# Fitting a minibinder to a helical site on a TnsD family protein

The site posed a problem of mixed chemistry: its helices presented small nonpolar side chains among serines and charges of both signs. A binder had to cover the alanines and valines without stranding the polar groups beside them. The target was a TnsD family Tn7-like transposition protein from Pseudomonas, possibly a single domain of it.

Target sequence: MWLYRNDPQWLKARLGKTPGRKEHRRPDNPFAELDSFLAEKIVVCASSIRSRPGKPVRVCKTRIGRELDALSRFEKQLDRLPMCAQALDAVCESVEDFHRRRLAWATEKLVGLKLPFSRSALYRIASIRPPIPGDNE

Starting minibinder, 64 residues: QSVAERLIMAMIRYEVRAFGLEEHQAYLQRVARQLLEKEGLSLKEAIRKILARIDAFRREKAAQ

In silico complex, binder last:
Amino acid sequence: MWLYRNDPQWLKARLGKTPGRKEHRRPDNPFAELDSFLAEKIVVCASSIRSRPGKPVRVCKTRIGRELDALSRFEKQLDRLPMCAQALDAVCESVEDFHRRRLAWATEKLVGLKLPFSRSALYRIASIRPPIPGDNE
Amino acid sequence: QSVAERLIMAMIRYEVRAFGLEEHQAYLQRVARQLLEKEGLSLKEAIRKILARIDAFRREKAAQ
Repeated sequence: MWLYRNDPQWLKARLGKTPGRKEHRRPDNPFAELDSFLAEKIVVCASSIRSRPGKPVRVCKTRIGRELDALSRFEKQLDRLPMCAQALDAVCESVEDFHRRRLAWATEKLVGLKLPFSRSALYRIASIRPPIPGDNE
Repeated sequence: QSVAERLIMAMIRYEVRAFGLEEHQAYLQRVARQLLEKEGLSLKEAIRKILARIDAFRREKAAQ
């Protein structure tokens, strides 16, 4: 008859601590720190573009990507960058919102330069297509 | 703080500094938190509403 026994000291030495795990993190998304950092840069960059003096530029993925030197990441790796995707969706302008900014700027430019105000001049200065073609006022 | 909250707060800090509206920062940040947490708006809708309030403050300042 033989007796096989588990040594409590061996078991204690081989088992890790259970209560109060010192640090528990999910397996890392290898892009997680970049994602968070870049997402904040996206929001700041968008605000910078909107506040920029002169002819308005559309807040869009391509523009932000160029300014942050991150366009390839936004085009090819965005599914791995969920915070960036959320930030871009939140800050990027619709065509309608962009055109409204352009028209507001063009109006101020016409008034400030004391130029003749007409619908055709407005849309020409704004560099956008008028919504009703052929209306040259 | 959620990711959405961190992003909108960063935007507010930038915008108020850019337009000299720092006196309104605490109010705008409080409104942003309310829009996200209590009204349940998406980040996009909350940003749109915050930008509209910032633009109103800009007009008020320009009229002075």

The binder met the target with its first and third helices. Every structure and binding outcome below was computed, not measured.

## 1. L51F

The L51F variant was scored against the starting design, and its predicted binding was much worse. Binder Leu51, on helix 3, had rested against target Arg50. With phenylalanine there, the complex could not be modelled reliably. A rigid ring may have fitted this spot less well than a branched aliphatic chain.

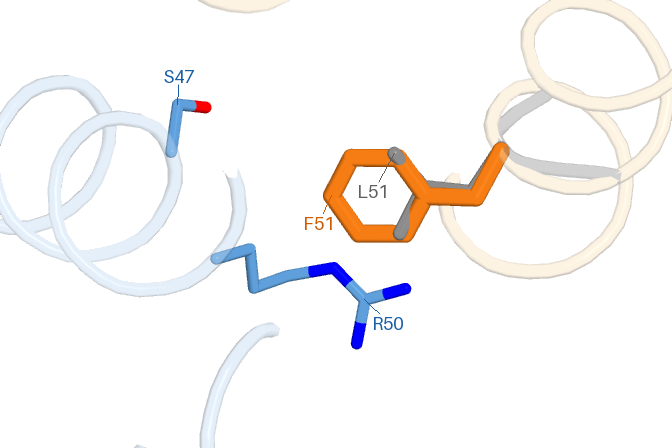
L51F overlaid on the earlier pose, with the old side chain gray, the new one orange, and target Ser47 and Arg50 blue. Only one of the repeated predictions is pictured each time, with dashes for its possible hydrogen bonds; only those that persist from model to model count as bonds in the text.

## 2. V3W, R6F and I47F

This variant was predicted to bind more strongly, and it became the running best. On helix 1, Trp3 kept valine's contact with target Met83 and also reached Gln86, while Phe6 traded a hydrogen bond to target Ser36 for packing against Glu40. On helix 3, Ile47 had only grazed target Ala90 and Val91, whereas Phe47 covered them and Val43. Fuller burial of that nonpolar patch was a plausible benefit, though no single mutation could be credited.

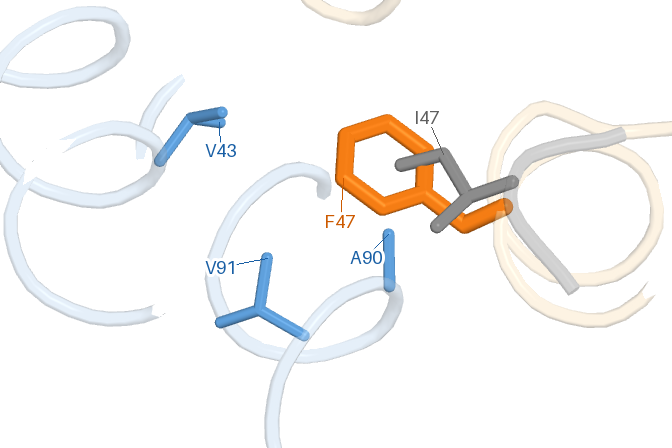
I47F beside target Val43, Ala90 and Val91.

## 3. L7T, F47Y and L51F

Introducing these mutations sharply decreased the predicted affinity, and no dependable pose emerged. Binder Leu7 had lain against target Ala39, Glu40 and Val43. Thr7 and Tyr47 each brought a hydroxyl to largely nonpolar surface, but L51F had already been costly alone, so their share was unknown.

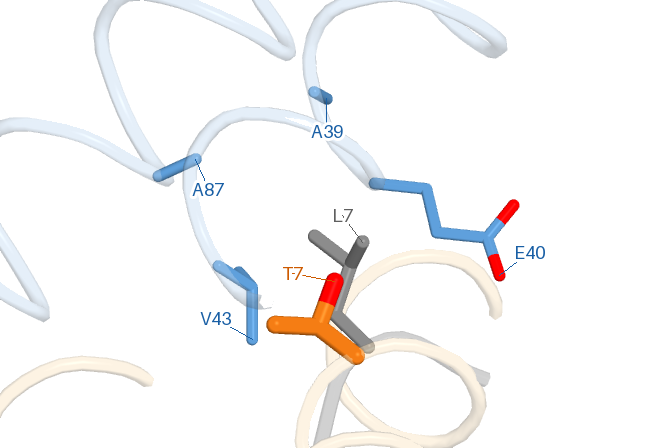
L7T overlaid on the earlier pose, with target Ala39, Glu40, Val43 and Ala87.

## 4. W3E, F47V and L51W

The computed outcome was a strong destabilization of the complex, with the binder's placement left uncertain. The variant put a charge where Trp3 had touched target Met83, shrank the side chain covering target Val43, and added bulk beside target Arg50. Any of these could have been responsible.

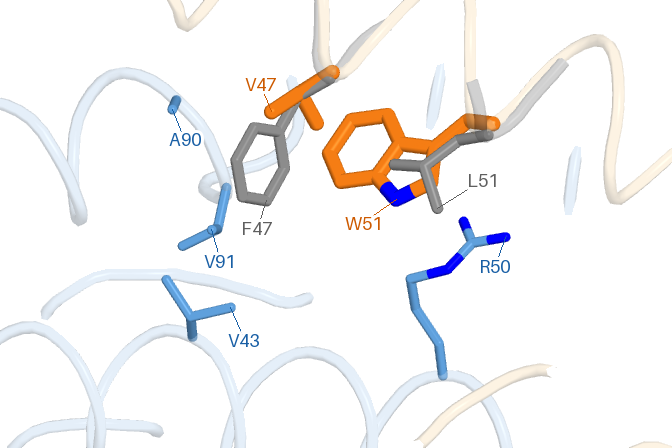
L51W and F47V overlaid on the earlier pose, with target Val43, Arg50, Ala90 and Val91.

## 5. E15Q, F19K and L51K

Scored against the running best, this variant's predicted binding was worse. Binder Glu15 had hydrogen-bonded to target Ser47 and formed a salt bridge with Arg50, and binder Phe19 had leaned on target Ser51. The binder now sat differently: Gln15 bonded to the backbone of target Ala90, Lys51 paired with target Asp89, and Lys19 found no lasting partner. The new polar contacts apparently did not repay the loss of the old arrangement.

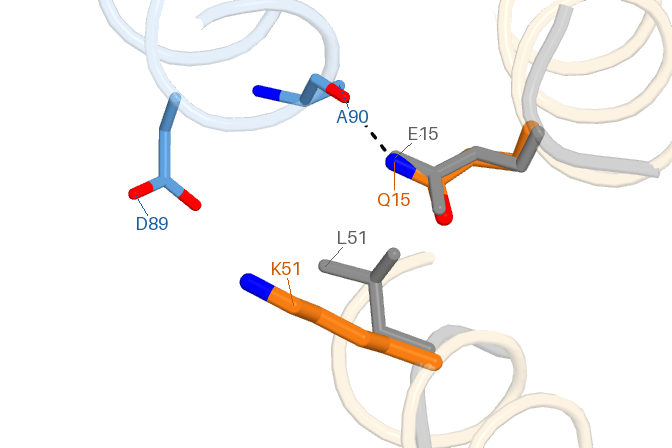
E15Q and L51K with target Asp89 and Ala90, the old binder overlaid on the new pose.

## 6. K44A

The K44A variant was expected to bind far less strongly, and its pose was unresolved. Binder Lys44, on helix 3, had lain along target Asp89 and Ala90 and formed a salt bridge with the aspartate. Alanine probably lacked both the reach and the charge for that role.

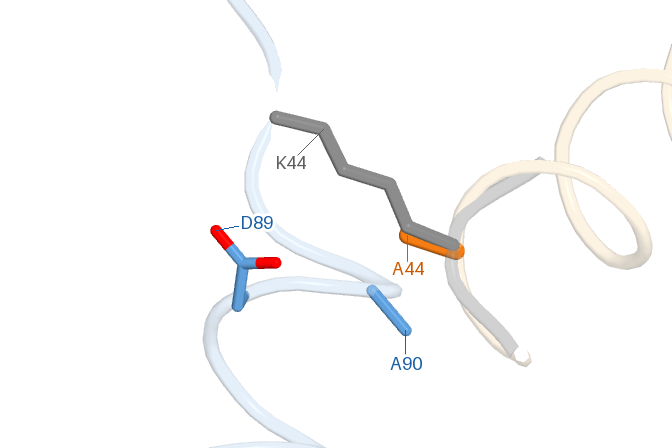
K44A overlaid on the earlier pose, with target Asp89 and Ala90.

## 7. M11V, F47Y and D55E

Introducing these mutations greatly lowered the modelled affinity and left no credible pose. Binder Met11 and Phe47 had both touched target Val43, and binder Asp55 had paired with target Arg50. A shorter residue at 11, a hydroxyl at 47 or a longer acid at 55 could each have disturbed the fit.

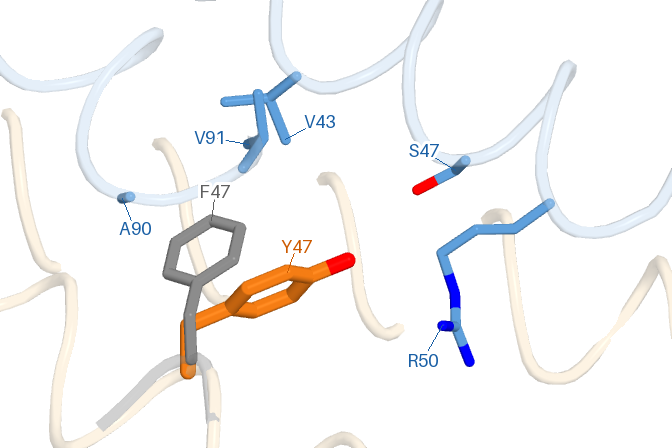
F47Y overlaid on the earlier pose, with target Val43, Ser47, Arg50, Ala90 and Val91.

## 8. K44G

K44G was predicted to destabilize the complex severely. Glycine lost the salt bridge to target Asp89 and only brushed Ala90. The pose shifted, taking binder Phe6 off target Glu40 and binder Leu7 off Ala39 and Glu40. Together with K44A, this suggested that the lysine helped position the whole binder, although glycine may also have loosened its helix.

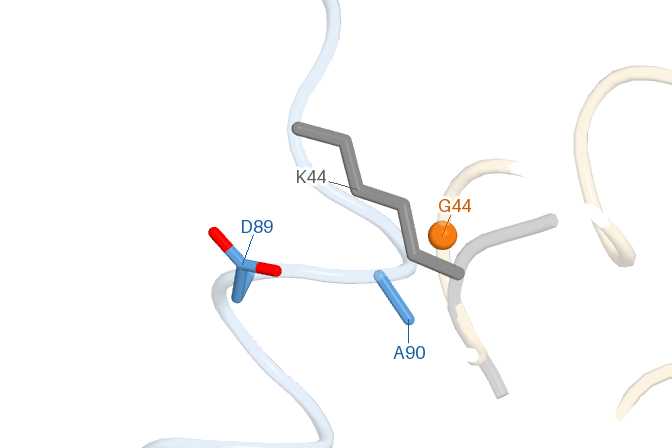
K44G beside target Asp89 and Ala90.

## 9. F47V

Against the running best, the computed binding of F47V was much worse, with no trustworthy pose. This isolated one mutation from variant 4. Valine was nonpolar but probably too short to span target Val43, Ala90 and Val91 as the ring had done.

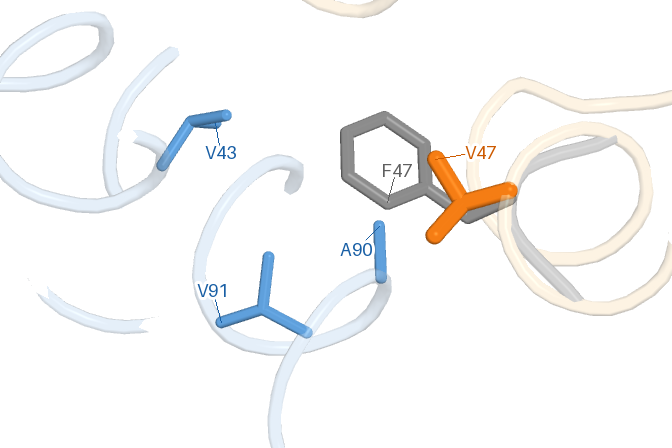
F47V overlaid on the earlier pose, with target Val43, Ala90 and Val91.

## 10. L7V

The L7V variant was predicted to bind much more weakly and could not be placed with confidence. Although only one carbon smaller, valine branches closer to the backbone and suits helices less well. It may have fallen short of target Ala39, Glu40 and Val43, which leucine had reached.

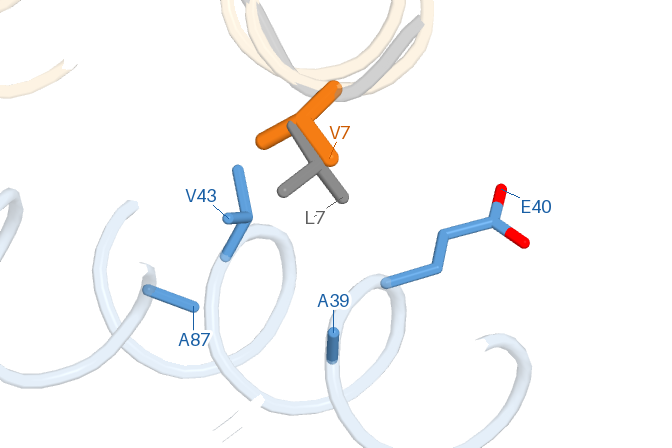
L7V overlaid on the earlier pose, with target Ala39, Glu40, Val43 and Ala87.

## 11. E15K

Introducing E15K steeply reduced the predicted affinity, and the pose became uncertain. Binder Glu15 had engaged target Ser47 and Arg50. Lysine could not accept a hydrogen bond from the serine, and its charge may have been repelled by the arginine.

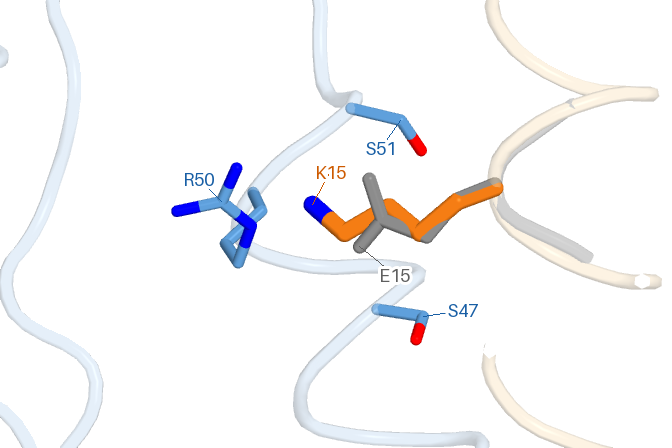
E15K overlaid on the earlier pose, with target Ser47, Arg50 and Ser51.

## 12. F6R

F6R was computed to stabilize the complex greatly, and this return to the starting residue became the running best. The contacts did not explain the gain: Arg6 gave up the packing against target Glu40 and only skimmed Ser36, while binder Lys44 lost its packing against target Asp89. A positive charge may simply have suited the neighborhood of Glu40. Variant 2 had probably advanced despite R6F.

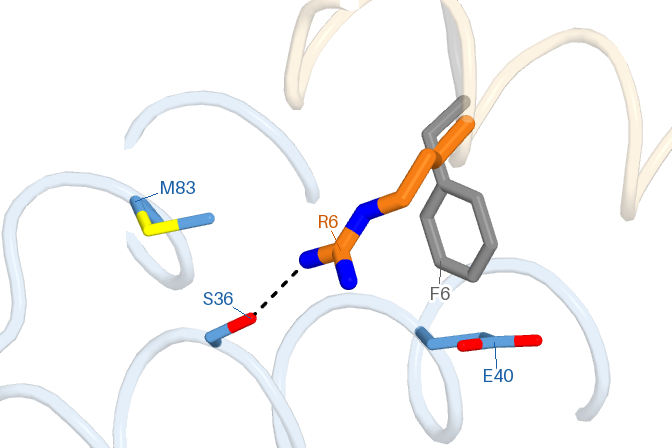
F6R beside target Ser36, Glu40 and Met83.

## 13. W3V, H24R and Q25R

This variant's predicted binding was judged about equivalent, so the running best was retained. Val3 kept target Met83 but lost Gln86, and positions 24 and 25 on helix 2 had no stable target contact before or after. Binder Leu7 picked up target Ala87, while the salt bridge from binder Lys44 to target Asp89 lapsed. Tryptophan at 3 looked dispensable, unless the arginines had masked a cost.

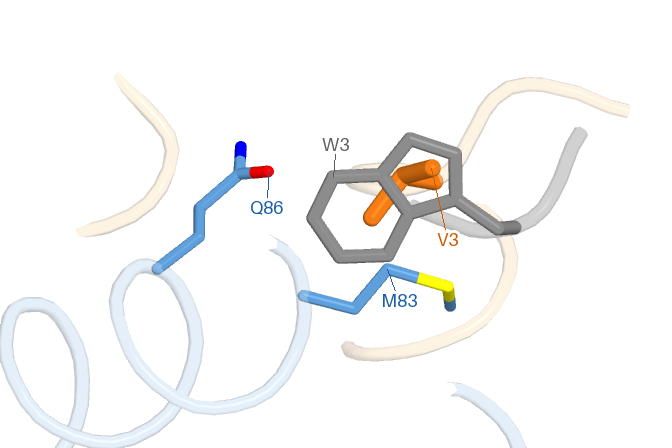
W3V beside target Met83 and Gln86.

## 14. L51R

The L51R variant was expected to bind more strongly and was carried forward as the running best. Arg51 still lay against target Arg50, despite their like charges, and added a hydrogen bond to the backbone of target Ala90. Its long, flexible chain apparently preserved leucine's packing while delivering a donor to the carbonyl. Binder Met11 lost its contact with target Val43.

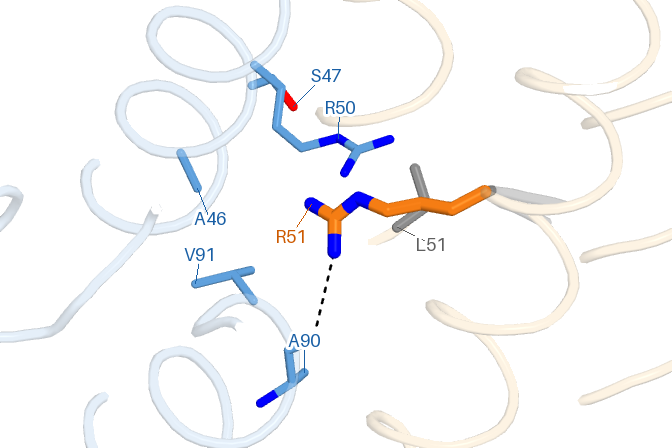
L51R beside target Ala46, Ser47, Arg50, Ala90 and Val91.

## 15. R51S

Introducing R51S caused a large drop in predicted affinity, and no reliable pose remained. Serine could donate a hydrogen bond, but was probably too short to reach the backbone of target Ala90 or lie along target Arg50.

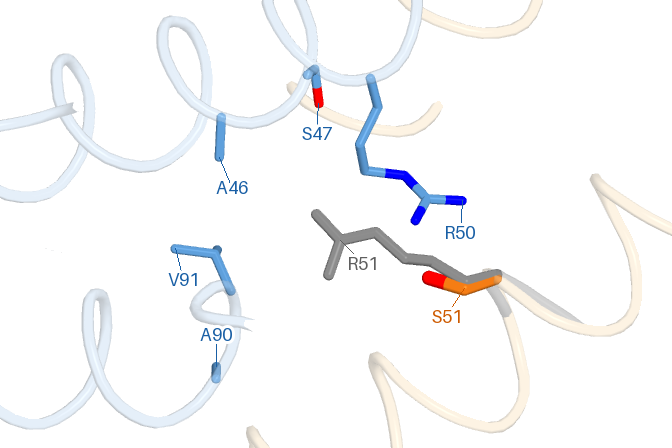
R51S overlaid on the earlier pose, with target Ala46, Ser47, Arg50, Ala90 and Val91.

## 16. L7H, L43W and K44Y

The modelled outcome was a heavily destabilized complex of uncertain geometry. Rings replaced binder Leu7 near target Val43, binder Leu43 against target Gln86 and Ala90, and binder Lys44 beside target Asp89. Crowding and the loss of the lysine's charge were both plausible causes, but could not be separated.

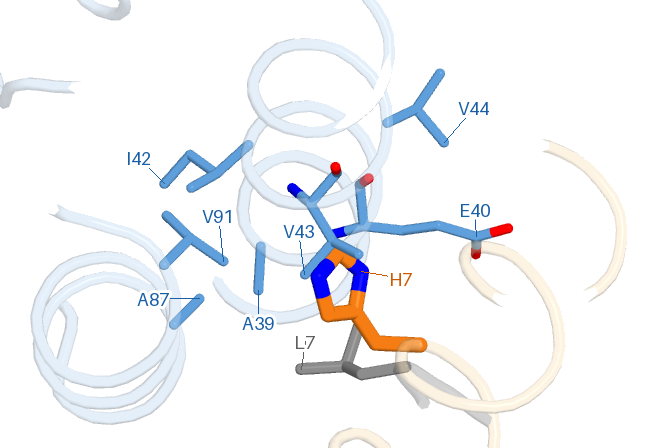
L7H overlaid on the earlier pose, with target Ala39, Glu40, Ile42, Val43, Val44, Ala87 and Val91.

## 17. D55Y

The predicted binding of D55Y was roughly equal to that of the running best, which stayed in place. Tyr55 gave up aspartate's salt bridge to target Arg50 and lightly touched Ala104 and Glu108. Binder Glu15 also lost its pairing with that arginine, and binder Leu43 left target Gln86. Salt bridges to Arg50 therefore seemed to contribute little.

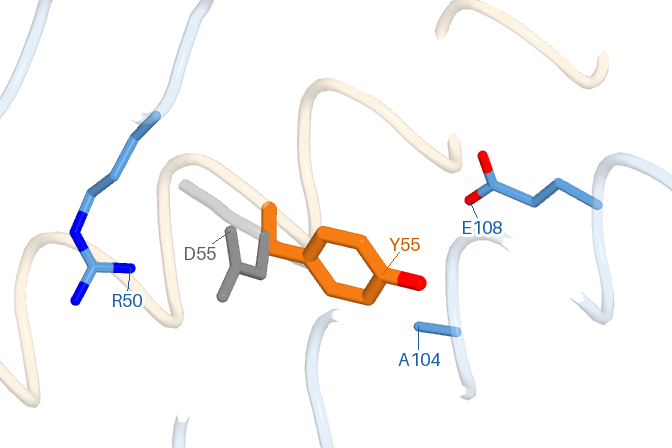
D55Y with target Arg50, Ala104 and Glu108.

## 18. R51W

The R51W variant was predicted to bind far less strongly. Trp51 packed against target Arg50 and Val91 but lost the backbone hydrogen bond to Ala90, and binder Arg6 lost a hydrogen bond to target Ser36. As with L51F, an aromatic ring seemed ill suited here, even though it avoided the like charges.

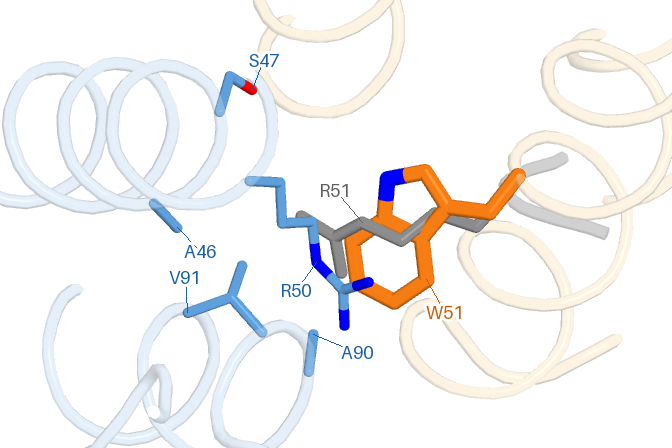
R51W beside target Ala46, Ser47, Arg50, Ala90 and Val91.

## 19. Y14W

Introducing Y14W left the computed affinity essentially unchanged, and it was not adopted. On helix 1, Trp14 covered target Val44, Ser47 and Ser48 as tyrosine had, and added a hydrogen bond to Ser51. Binder Glu15 and Asp55 lost their salt bridges to target Arg50, and binder Arg51 lost its bond to target Ala90. The gains and losses may have cancelled.

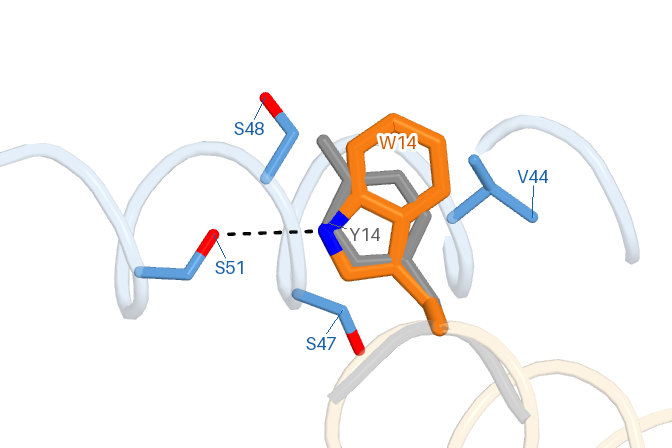
Y14W beside target Val44, Ser47, Ser48 and Ser51.

## The final design and the target's preferences

The best design overall was variant 14, which differed from the start by V3W, I47F and L51R. Its interface was modelled with confidence, and its predicted binding was far better than that of the starting design.

Final sequence: QSWAERLIMAMIRYEVRAFGLEEHQAYLQRVARQLLEKEGLSLKEAFRKIRARIDAFRREKAAQ

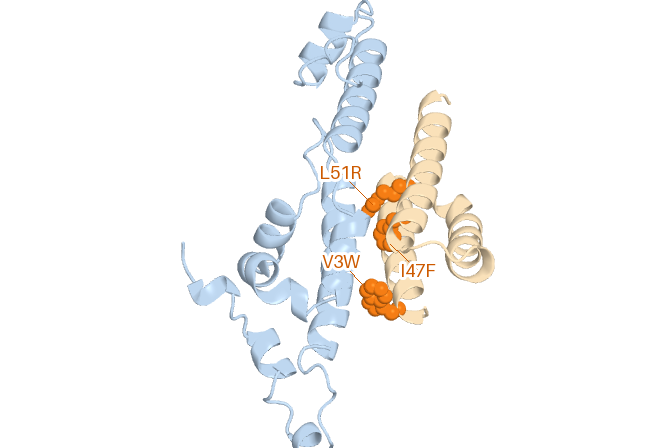
The whole final complex, with the target pale blue, the binder pale orange and the side chains that differ from the start as orange spheres.

The predictions favored a nonpolar center, with binder Leu7 against target Ala39, Glu40 and Val43, and binder Phe47 across target Val43, Ala90 and Val91. Around it they favored long, charged side chains: Arg6 near target Ser36, Glu15 at target Ser47, Lys44 along target Asp89 and Ala90, and Arg51 reaching the Ala90 backbone. Either tyrosine or tryptophan served at binder position 14, and positions 3 and 55 appeared tolerant.

The changes to avoid, according to these predictions, were valine at binder position 7 or 47, phenylalanine at 6, lysine at 15, truncation of Lys44, and serine or an aromatic ring at 51.